The surface that this binder covers combines a helix bearing both charged and hydrophobic side chains with a neighboring patch of loops and small residues. It belongs to a bacterial NIF system FeS cluster assembly NifU N-terminal domain-containing protein.

Target sequence: MTDTDIYRETLLDIIKSPSNKGSLTDATVEAVEKNPMCGDIMKMQIKIANDKIAEIAFDGDACAVGVAAASLLTEELKGKSVVEAAKFTKQQLLGLIGIQLTTSRVKCATLALDVLASALKKYEKSQS

Starting minibinder, 64 residues: RRYRSRLVELELLRFRRGGRIVYAVEIFLLASESGEPVYSELLEYPSEAEAEAVFERFVRRLEQ

Predicted starting complex, target first:
């Protein structure tokens, strides 16, 4: 069994049982984004305490790659400050997913990052 | 042999390439539960037994 086989097994597990999929009852902010190219829709809810991400959840209708991306992203963001989360890049997200995607499919993978950005902008507005 | 769960489809394949038999597992990551693949990968193995073992491990991850 190769390192590639182990990684693929892990990826399938994430797609089957994604971390942080669901909803929060007392989220600080939430956002929804759609990917017009593939029709995916994703909602993200974030509970922020002391400018840190205390809880985070996602839900929606997304492709397998989008679900994996959202699971990996949200797990990485727990405990991070809002400032750190706002700096998370597409390159970092694609690195977590670990598979090469065509340009047209990258938007399916990065939908979670778009939703995150929307939620954080709402949070910033609420602080002004 | 084929296995499908939500957003993933797996196929266990045997086919001829040139003068030799190739044993493989193909992974399809799907756009939706009834949708088309957005990503696929063919994983080749030296023997039928190895391909079958990998296929069964992948199935076990998806059965839960």
């Amino acid at each position: 069994m190769t390192d590639t086989d182990i990684y693929r097994e892990t990826l399938l597990d994430i797609i089957k049982s994604p971390s942080n999929k669901g909803s929060l009852t007392d989220a600080t902010v939430e956002a929804v984004e759609k990917n017009p190219m593939c029709g995916d829709i994703m909602k993200m809810q974030i509970k922020i305490a002391n400018d840190k991400i205390a809880e985070i959840a996602f839900d929606g209708d997304a492709c397998a790659v989008g679900v994996a991306a959202a699971s990996l992203l949200t797990e990485e963001l727990k405990g991070k400050s809002v400032v750190e989360a706002a700096k998370f890049t597409k390159q970092q997200l694609l690195g977590l997913i670990g598979i090469q995607l065509t340009t047209s499919r990258v938007k399916c993978a990065t939908l979670a990052l778009d939703v995150l950005a929307s939620a954080l902008k709402k949070y910033e507005k609420s602080q002004s | 042999r084929r296995y499908r769960s939500r957003l993933v489809e797996l196929e266990l394949l045997r086919f001829r390439r040139g003068g030799r038999i190739v044993y493989a597992v193909e992974i399809f990551l799907l756009a939706s539960e009834s949708g088309e693949p957005v990503y696929s990968e063919l994983l080749e193995y030296p023997s039928e037994a190895e391909a079958e073992a990998v296929f069964e491990r992948f199935v076990r991850r998806l059965e839960q």

Every structure and binding outcome here is computed rather than measured. Substitutions are always in the binder, and target residues are identified as such.

## Variant 1

Problem: Loop residue S5 grazes target K16, while strand residue Y45 lies against target D5 and hydrogen-bonds to it. What do S5R and Y45F do?

Solution: The modelled interaction gets weaker, and no reliable pose emerges. Losing the hydroxyl that bonds to target D5 is a plausible cause, though R5 may also repel target K16.

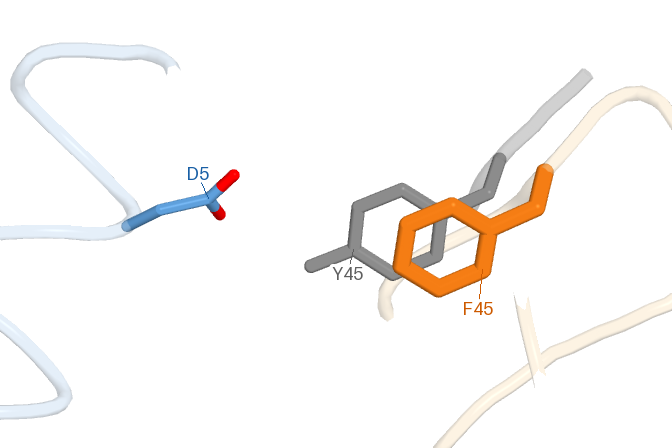
Y45F beside target D5, with the old side chain gray, the new one orange and target residues blue. Here and below, any dashes link polar atoms that lie close in one sampled model; the discussion ignores those that don't recur across predictions.

## Variant 2

Problem: Strand residue R17 has no lasting target contact, and helix residue F58 rests on target R8, E9 and L12. How do R17K and F58Y fare?

Solution: The variant is less likely to bind, by the model, and its placement is uncertain. The added hydroxyl may be awkward to bury against the target helix.

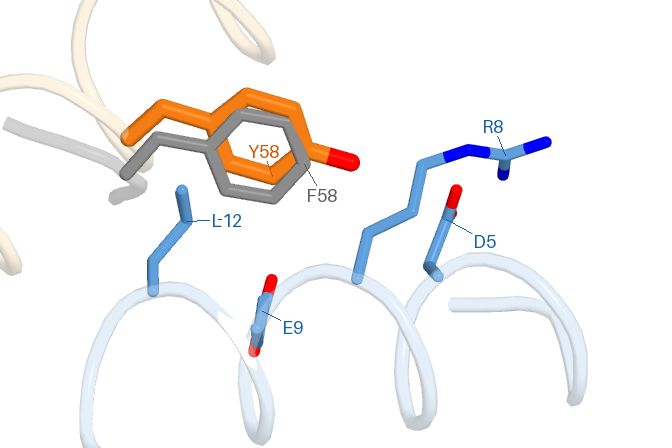
F58Y with target D5, R8, E9 and L12.

## Variant 3

Problem: In the binder's helix, V54 brushes target D5 and L62 meets target L12. What follows from V54I and L62F?

Solution: A stronger binder is expected, and this becomes the best design so far. I54 packs against target M1 and D5, and F62 against target L12, I15 and K16. Elsewhere, binder R6 gains a salt bridge to target D61. Fuller packing may explain the gain, but neither substitution is tested alone.

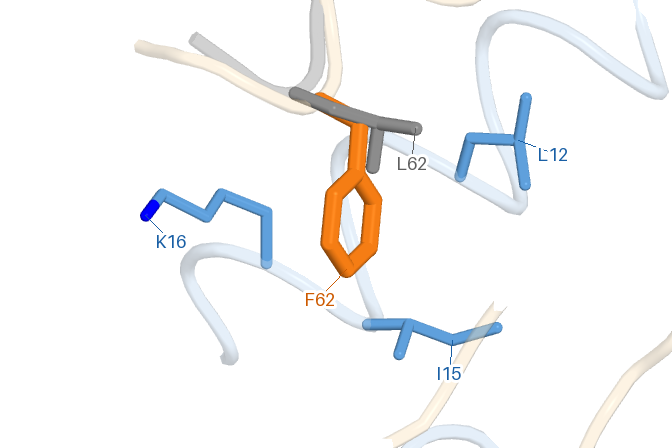
L62F with target L12, I15 and K16.

## Variant 4

Problem: Strand residue V8 and helix residue F62 both cover target L12 and I15, and F62 also reaches target K16. What about V8I with F62K?

Solution: The pair is computed to be strongly unfavorable, leaving no dependable pose. Lysine probably suits neither the hydrophobic patch nor the positive charge of target K16.

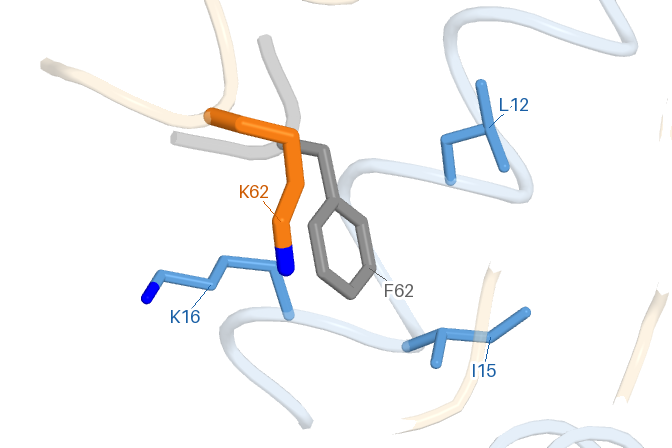
F62K laid onto the earlier pose, with target L12, I15 and K16.

## Variant 5

Problem: Loop residue S32 skims target D40 and D61 through C63, while F58 sits on target R8, E9 and L12. Do S32A and F58I help or hurt?

Solution: The modelled interaction gets much weaker. No clear pose results, but branched isoleucine may be a poor substitute for a broad, flat ring.

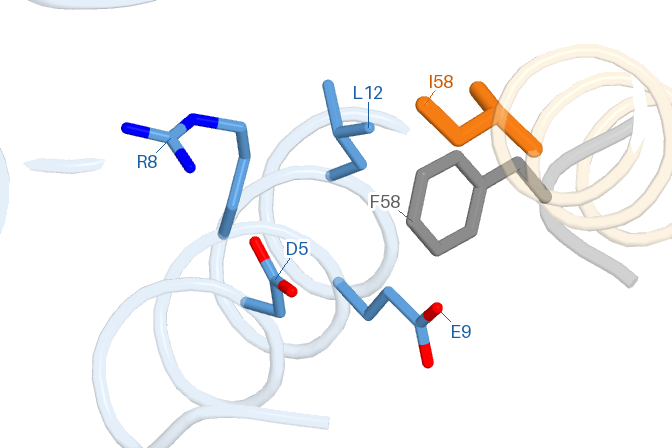
F58I with target D5, R8, E9 and L12.

## Variant 6

Problem: Strand residue E41 forms a salt bridge with target R8, and terminal Q64 just reaches target K16. What happens with E41G and Q64M?

Solution: By the model, binding is far less likely, and the binder has no settled position. Glycine removes the charge pair and may also loosen the strand.

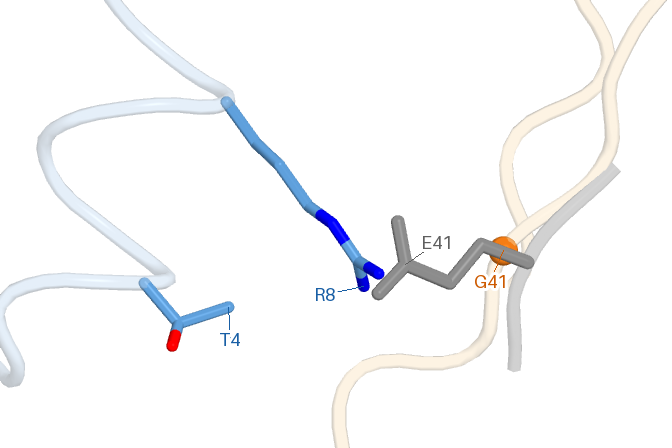
E41G with target T4 and R8.

## Variant 7

Problem: V8 contacts target L12 and I15, and V38, on another strand, contacts target R105. Where do V8E and V38L lead?

Solution: This is expected to be a much weaker binder. Its pose is unresolved, but burying a carboxylate against two hydrophobic residues is a likely penalty.

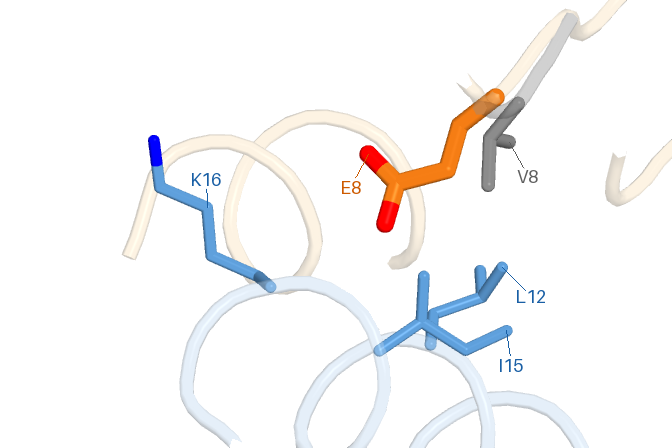
V8E laid onto the earlier pose, with target L12, I15 and K16.

## Variant 8

Problem: Strand residue L10 lightly touches target L12, as loop residue A31 does target C63. What is the effect of L10Y and A31W?

Solution: Together they are computed to be highly unfavorable, with no trustworthy pose. Either large ring could crowd the interface.

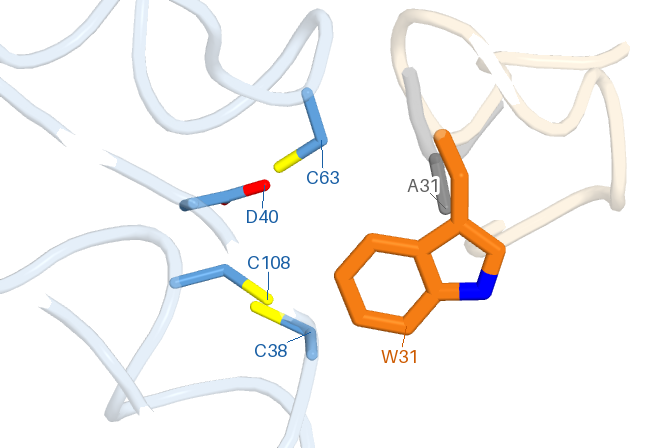
A31W with target C38, D40, C63 and C108.

## Variant 9

Problem: Strand residue L13 makes no steady target contact, while Y45 hydrogen-bonds to target D5. How does Y45F do alongside L13A?

Solution: The modelled interaction weakens sharply, and placement is uncertain. Two setbacks with Y45F suggest that the hydroxyl matters, although alanine may also undermine the binder's fold.

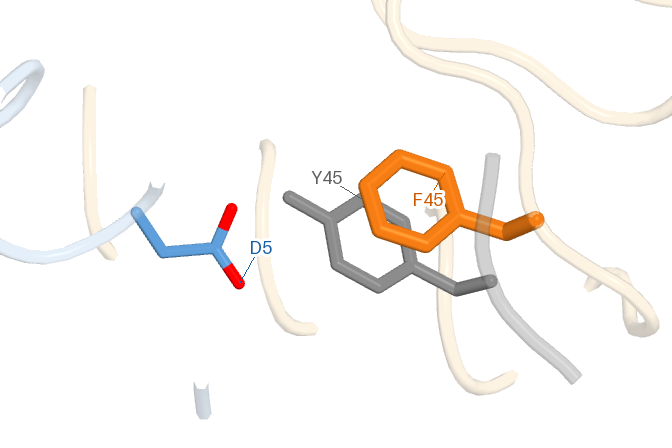
Y45F with target D5.

## Variant 10

Problem: L10 grazes target L12, and helix residue R57 leans on target M1 while pairing with target E9. What do L10Y and R57Y bring?

Solution: The variant is far less likely to bind, by the model, and lacks a reliable pose. The lost salt bridge may be responsible, but L10Y is also shared with variant 8.

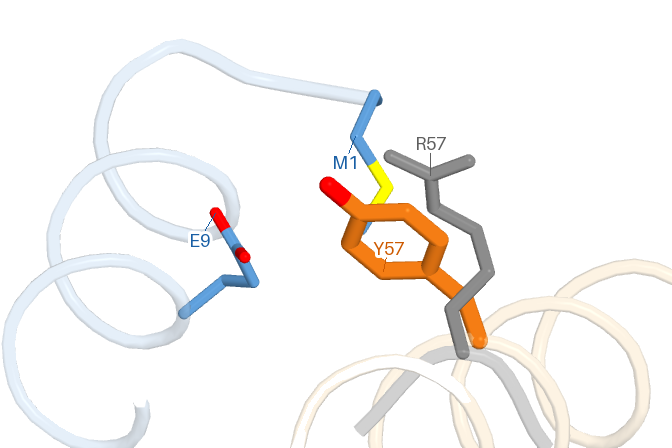
R57Y with target M1 and E9.

## Variant 11

Problem: Strand residue A24 has no lasting target contact, and loop residue E33 brushes target C38 and G39. How do A24G and E33R fare?

Solution: The modelled interaction gets stronger, and both are carried forward. R33 lies against target G39, hydrogen-bonds to its backbone and forms a salt bridge with target D61. Reversing the charge near this acidic residue is the likelier explanation, though A24G may contribute.

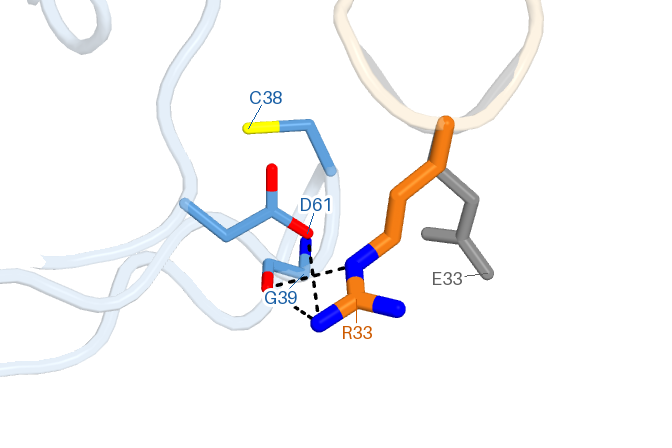
E33R with target C38, G39 and D61.

## Variant 12

Problem: Strand residue I27 rests on target R8, and A31 skims target C63. What comes of I27F and A31L?

Solution: A weaker binder is expected. F27 reaches target L12 as well as R8, and L31 grazes target C63, R105 and C108. These added contacts do not explain the decline.

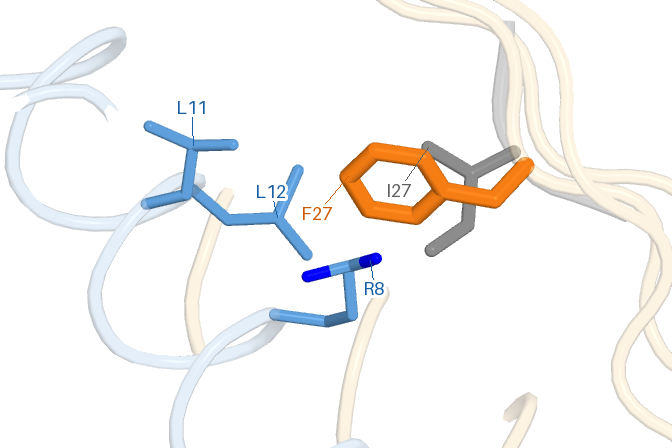
I27F with target R8, L11 and L12.

## Variant 13

Problem: S32 now hydrogen-bonds to target D61, and F58 still covers target R8, E9 and L12. What about S32I with F58H?

Solution: The combination is computed to be very unfavorable and yields no clear pose. Isoleucine lacks serine's hydroxyl, and histidine is more polar than phenylalanine, so either could be responsible.

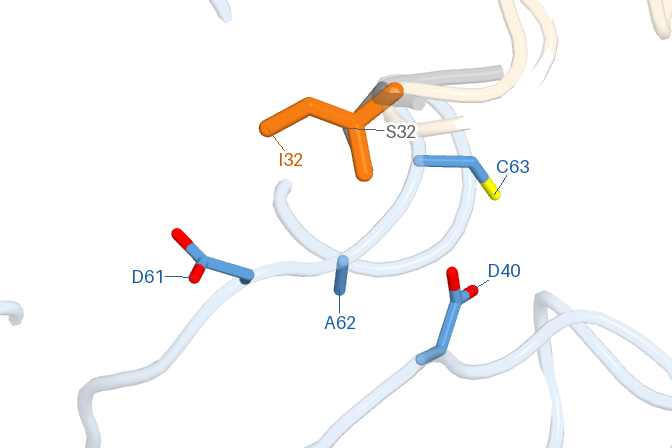
S32I with target D40, D61, A62 and C63.

## Variant 14

Problem: V8 meets target L12 and I15, and F58 meets target R8, E9 and L12. Do V8L and F58S help or hurt?

Solution: Binding becomes much less likely, by the model, with no dependable placement. Small, polar serine probably leaves a gap over the target helix.

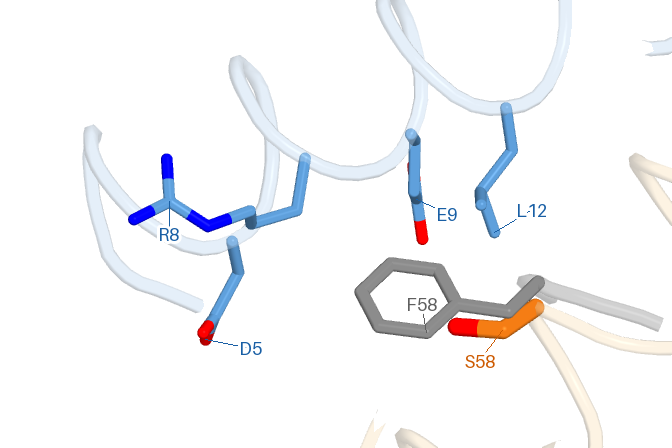
F58S with target D5, R8, E9 and L12.

## Variant 15

Problem: Loop residue R6 pairs with target D61, and F62 spans target L12, I15 and K16. What follows from R6K and F62L?

Solution: The pair is computed to be favorable, giving a new best design so far. K6 keeps the salt bridge, while L62 packs only against target L12. The contacts do not explain the gain, but it suggests that F62 is dispensable.

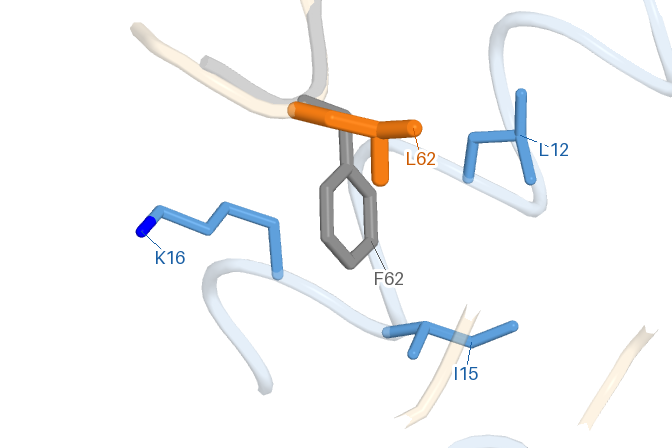
F62L with target L12, I15 and K16.

## Variant 16

Problem: K6 pairs with target D61, and its loop neighbor L7 nestles against target I15, C63 and A64. What do K6E and L7W do?

Solution: The modelled interaction gets far weaker, and the pose is unresolved. Glutamate may repel target D61, and tryptophan may overfill leucine's space.

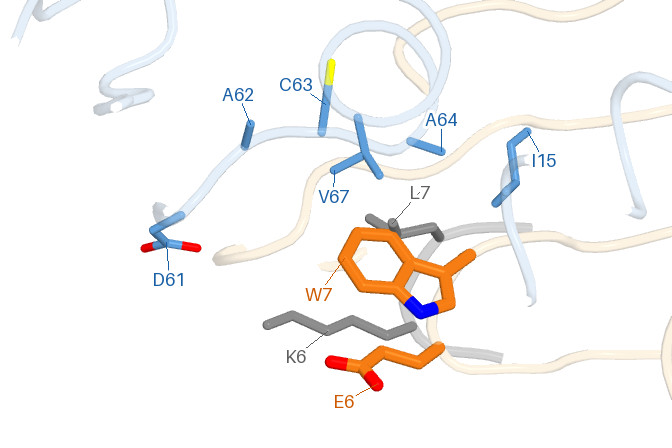
L7W and K6E with target I15, D61, A62, C63, A64 and V67.

## Variant 17

Problem: Loop residue P37 just reaches target R105, and strand residue L43 brushes target T4, D5 and R8. Where do P37E and L43Y lead?

Solution: The variant is expected to be a much weaker binder. Yet E37 makes a backbone hydrogen bond with target R105, and Y43 contacts target T4 and R8, hydrogen-bonding to the latter. These contacts leave the result unexplained; perhaps proline helps shape the loop.

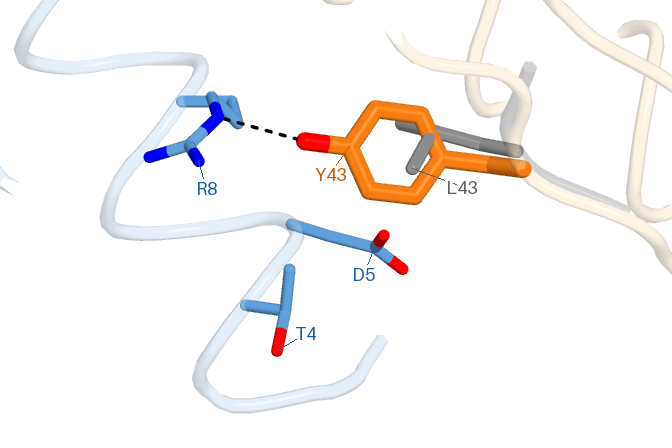
L43Y with target T4, D5 and R8.

## Variant 18

Problem: Strand residues R1 and L13 both lack steady target contacts. What happens with R1M and L13V?

Solution: The variant is more likely to bind, by the model, and both substitutions stay. Neither new residue engages the target, though binder R61 regains a salt bridge to target D13 and binder R57 loses packing against target E9. The benefit is presumably indirect.

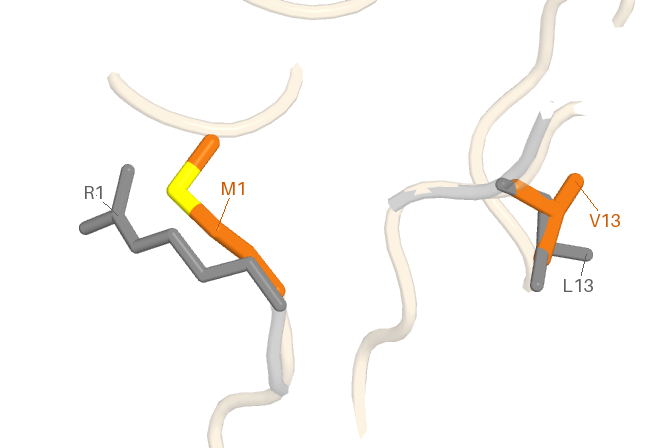
R1M and L13V, with no target residue close enough to be drawn.

## What the target asks of a binder

Variant 18 is the best design overall, carrying R1M, R6K, L13V, A24G, E33R and V54I. It is expected to be a far stronger binder than the starting design, and its interface is predicted with confidence.

Final sequence: MRYRSKLVELELVRFRRGGRIVYGVEIFLLASRSGEPVYSELLEYPSEAEAEAIFERFVRRLEQ

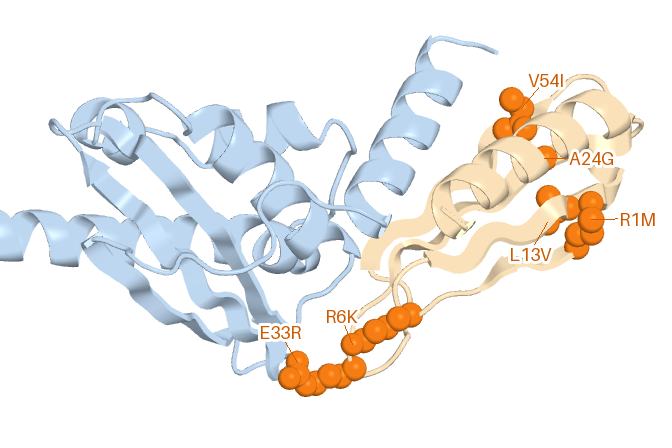
The whole final complex, with the target pale blue, the binder pale orange and side chains that differ from the start as orange spheres.

The predictions favor a hydrophobic center, with binder L7, V8, L29, F58 and L62 covering target L12, I15, A64 and V65, beside a backbone hydrogen bond from binder L30 to target A64. Phenylalanine appears best at position 58, since every variant replacing it fares worse, although each carries a second substitution. Position 62 accepts leucine or phenylalanine, and isoleucine at 54 adds packing against target M1 and D5.

Around that center, the predictions favor complementary polar groups. Positive side chains at binder 6 and 33 meet target D61, and those at 57 and 61 meet target E9, with 61 also reaching target D13. Binder E41 pairs with target R8, while binder Y45 and S32 hydrogen-bond to target D5 and D61 respectively.

The modelled results argue against putting charge on the hydrophobic patch, removing these polar partners, or adding bulky rings at binder 7, 10, 27, 31 or 43. Because the substitutions come in pairs, each of these lessons is an inference, and extra contacts alone do not ensure stronger predicted binding.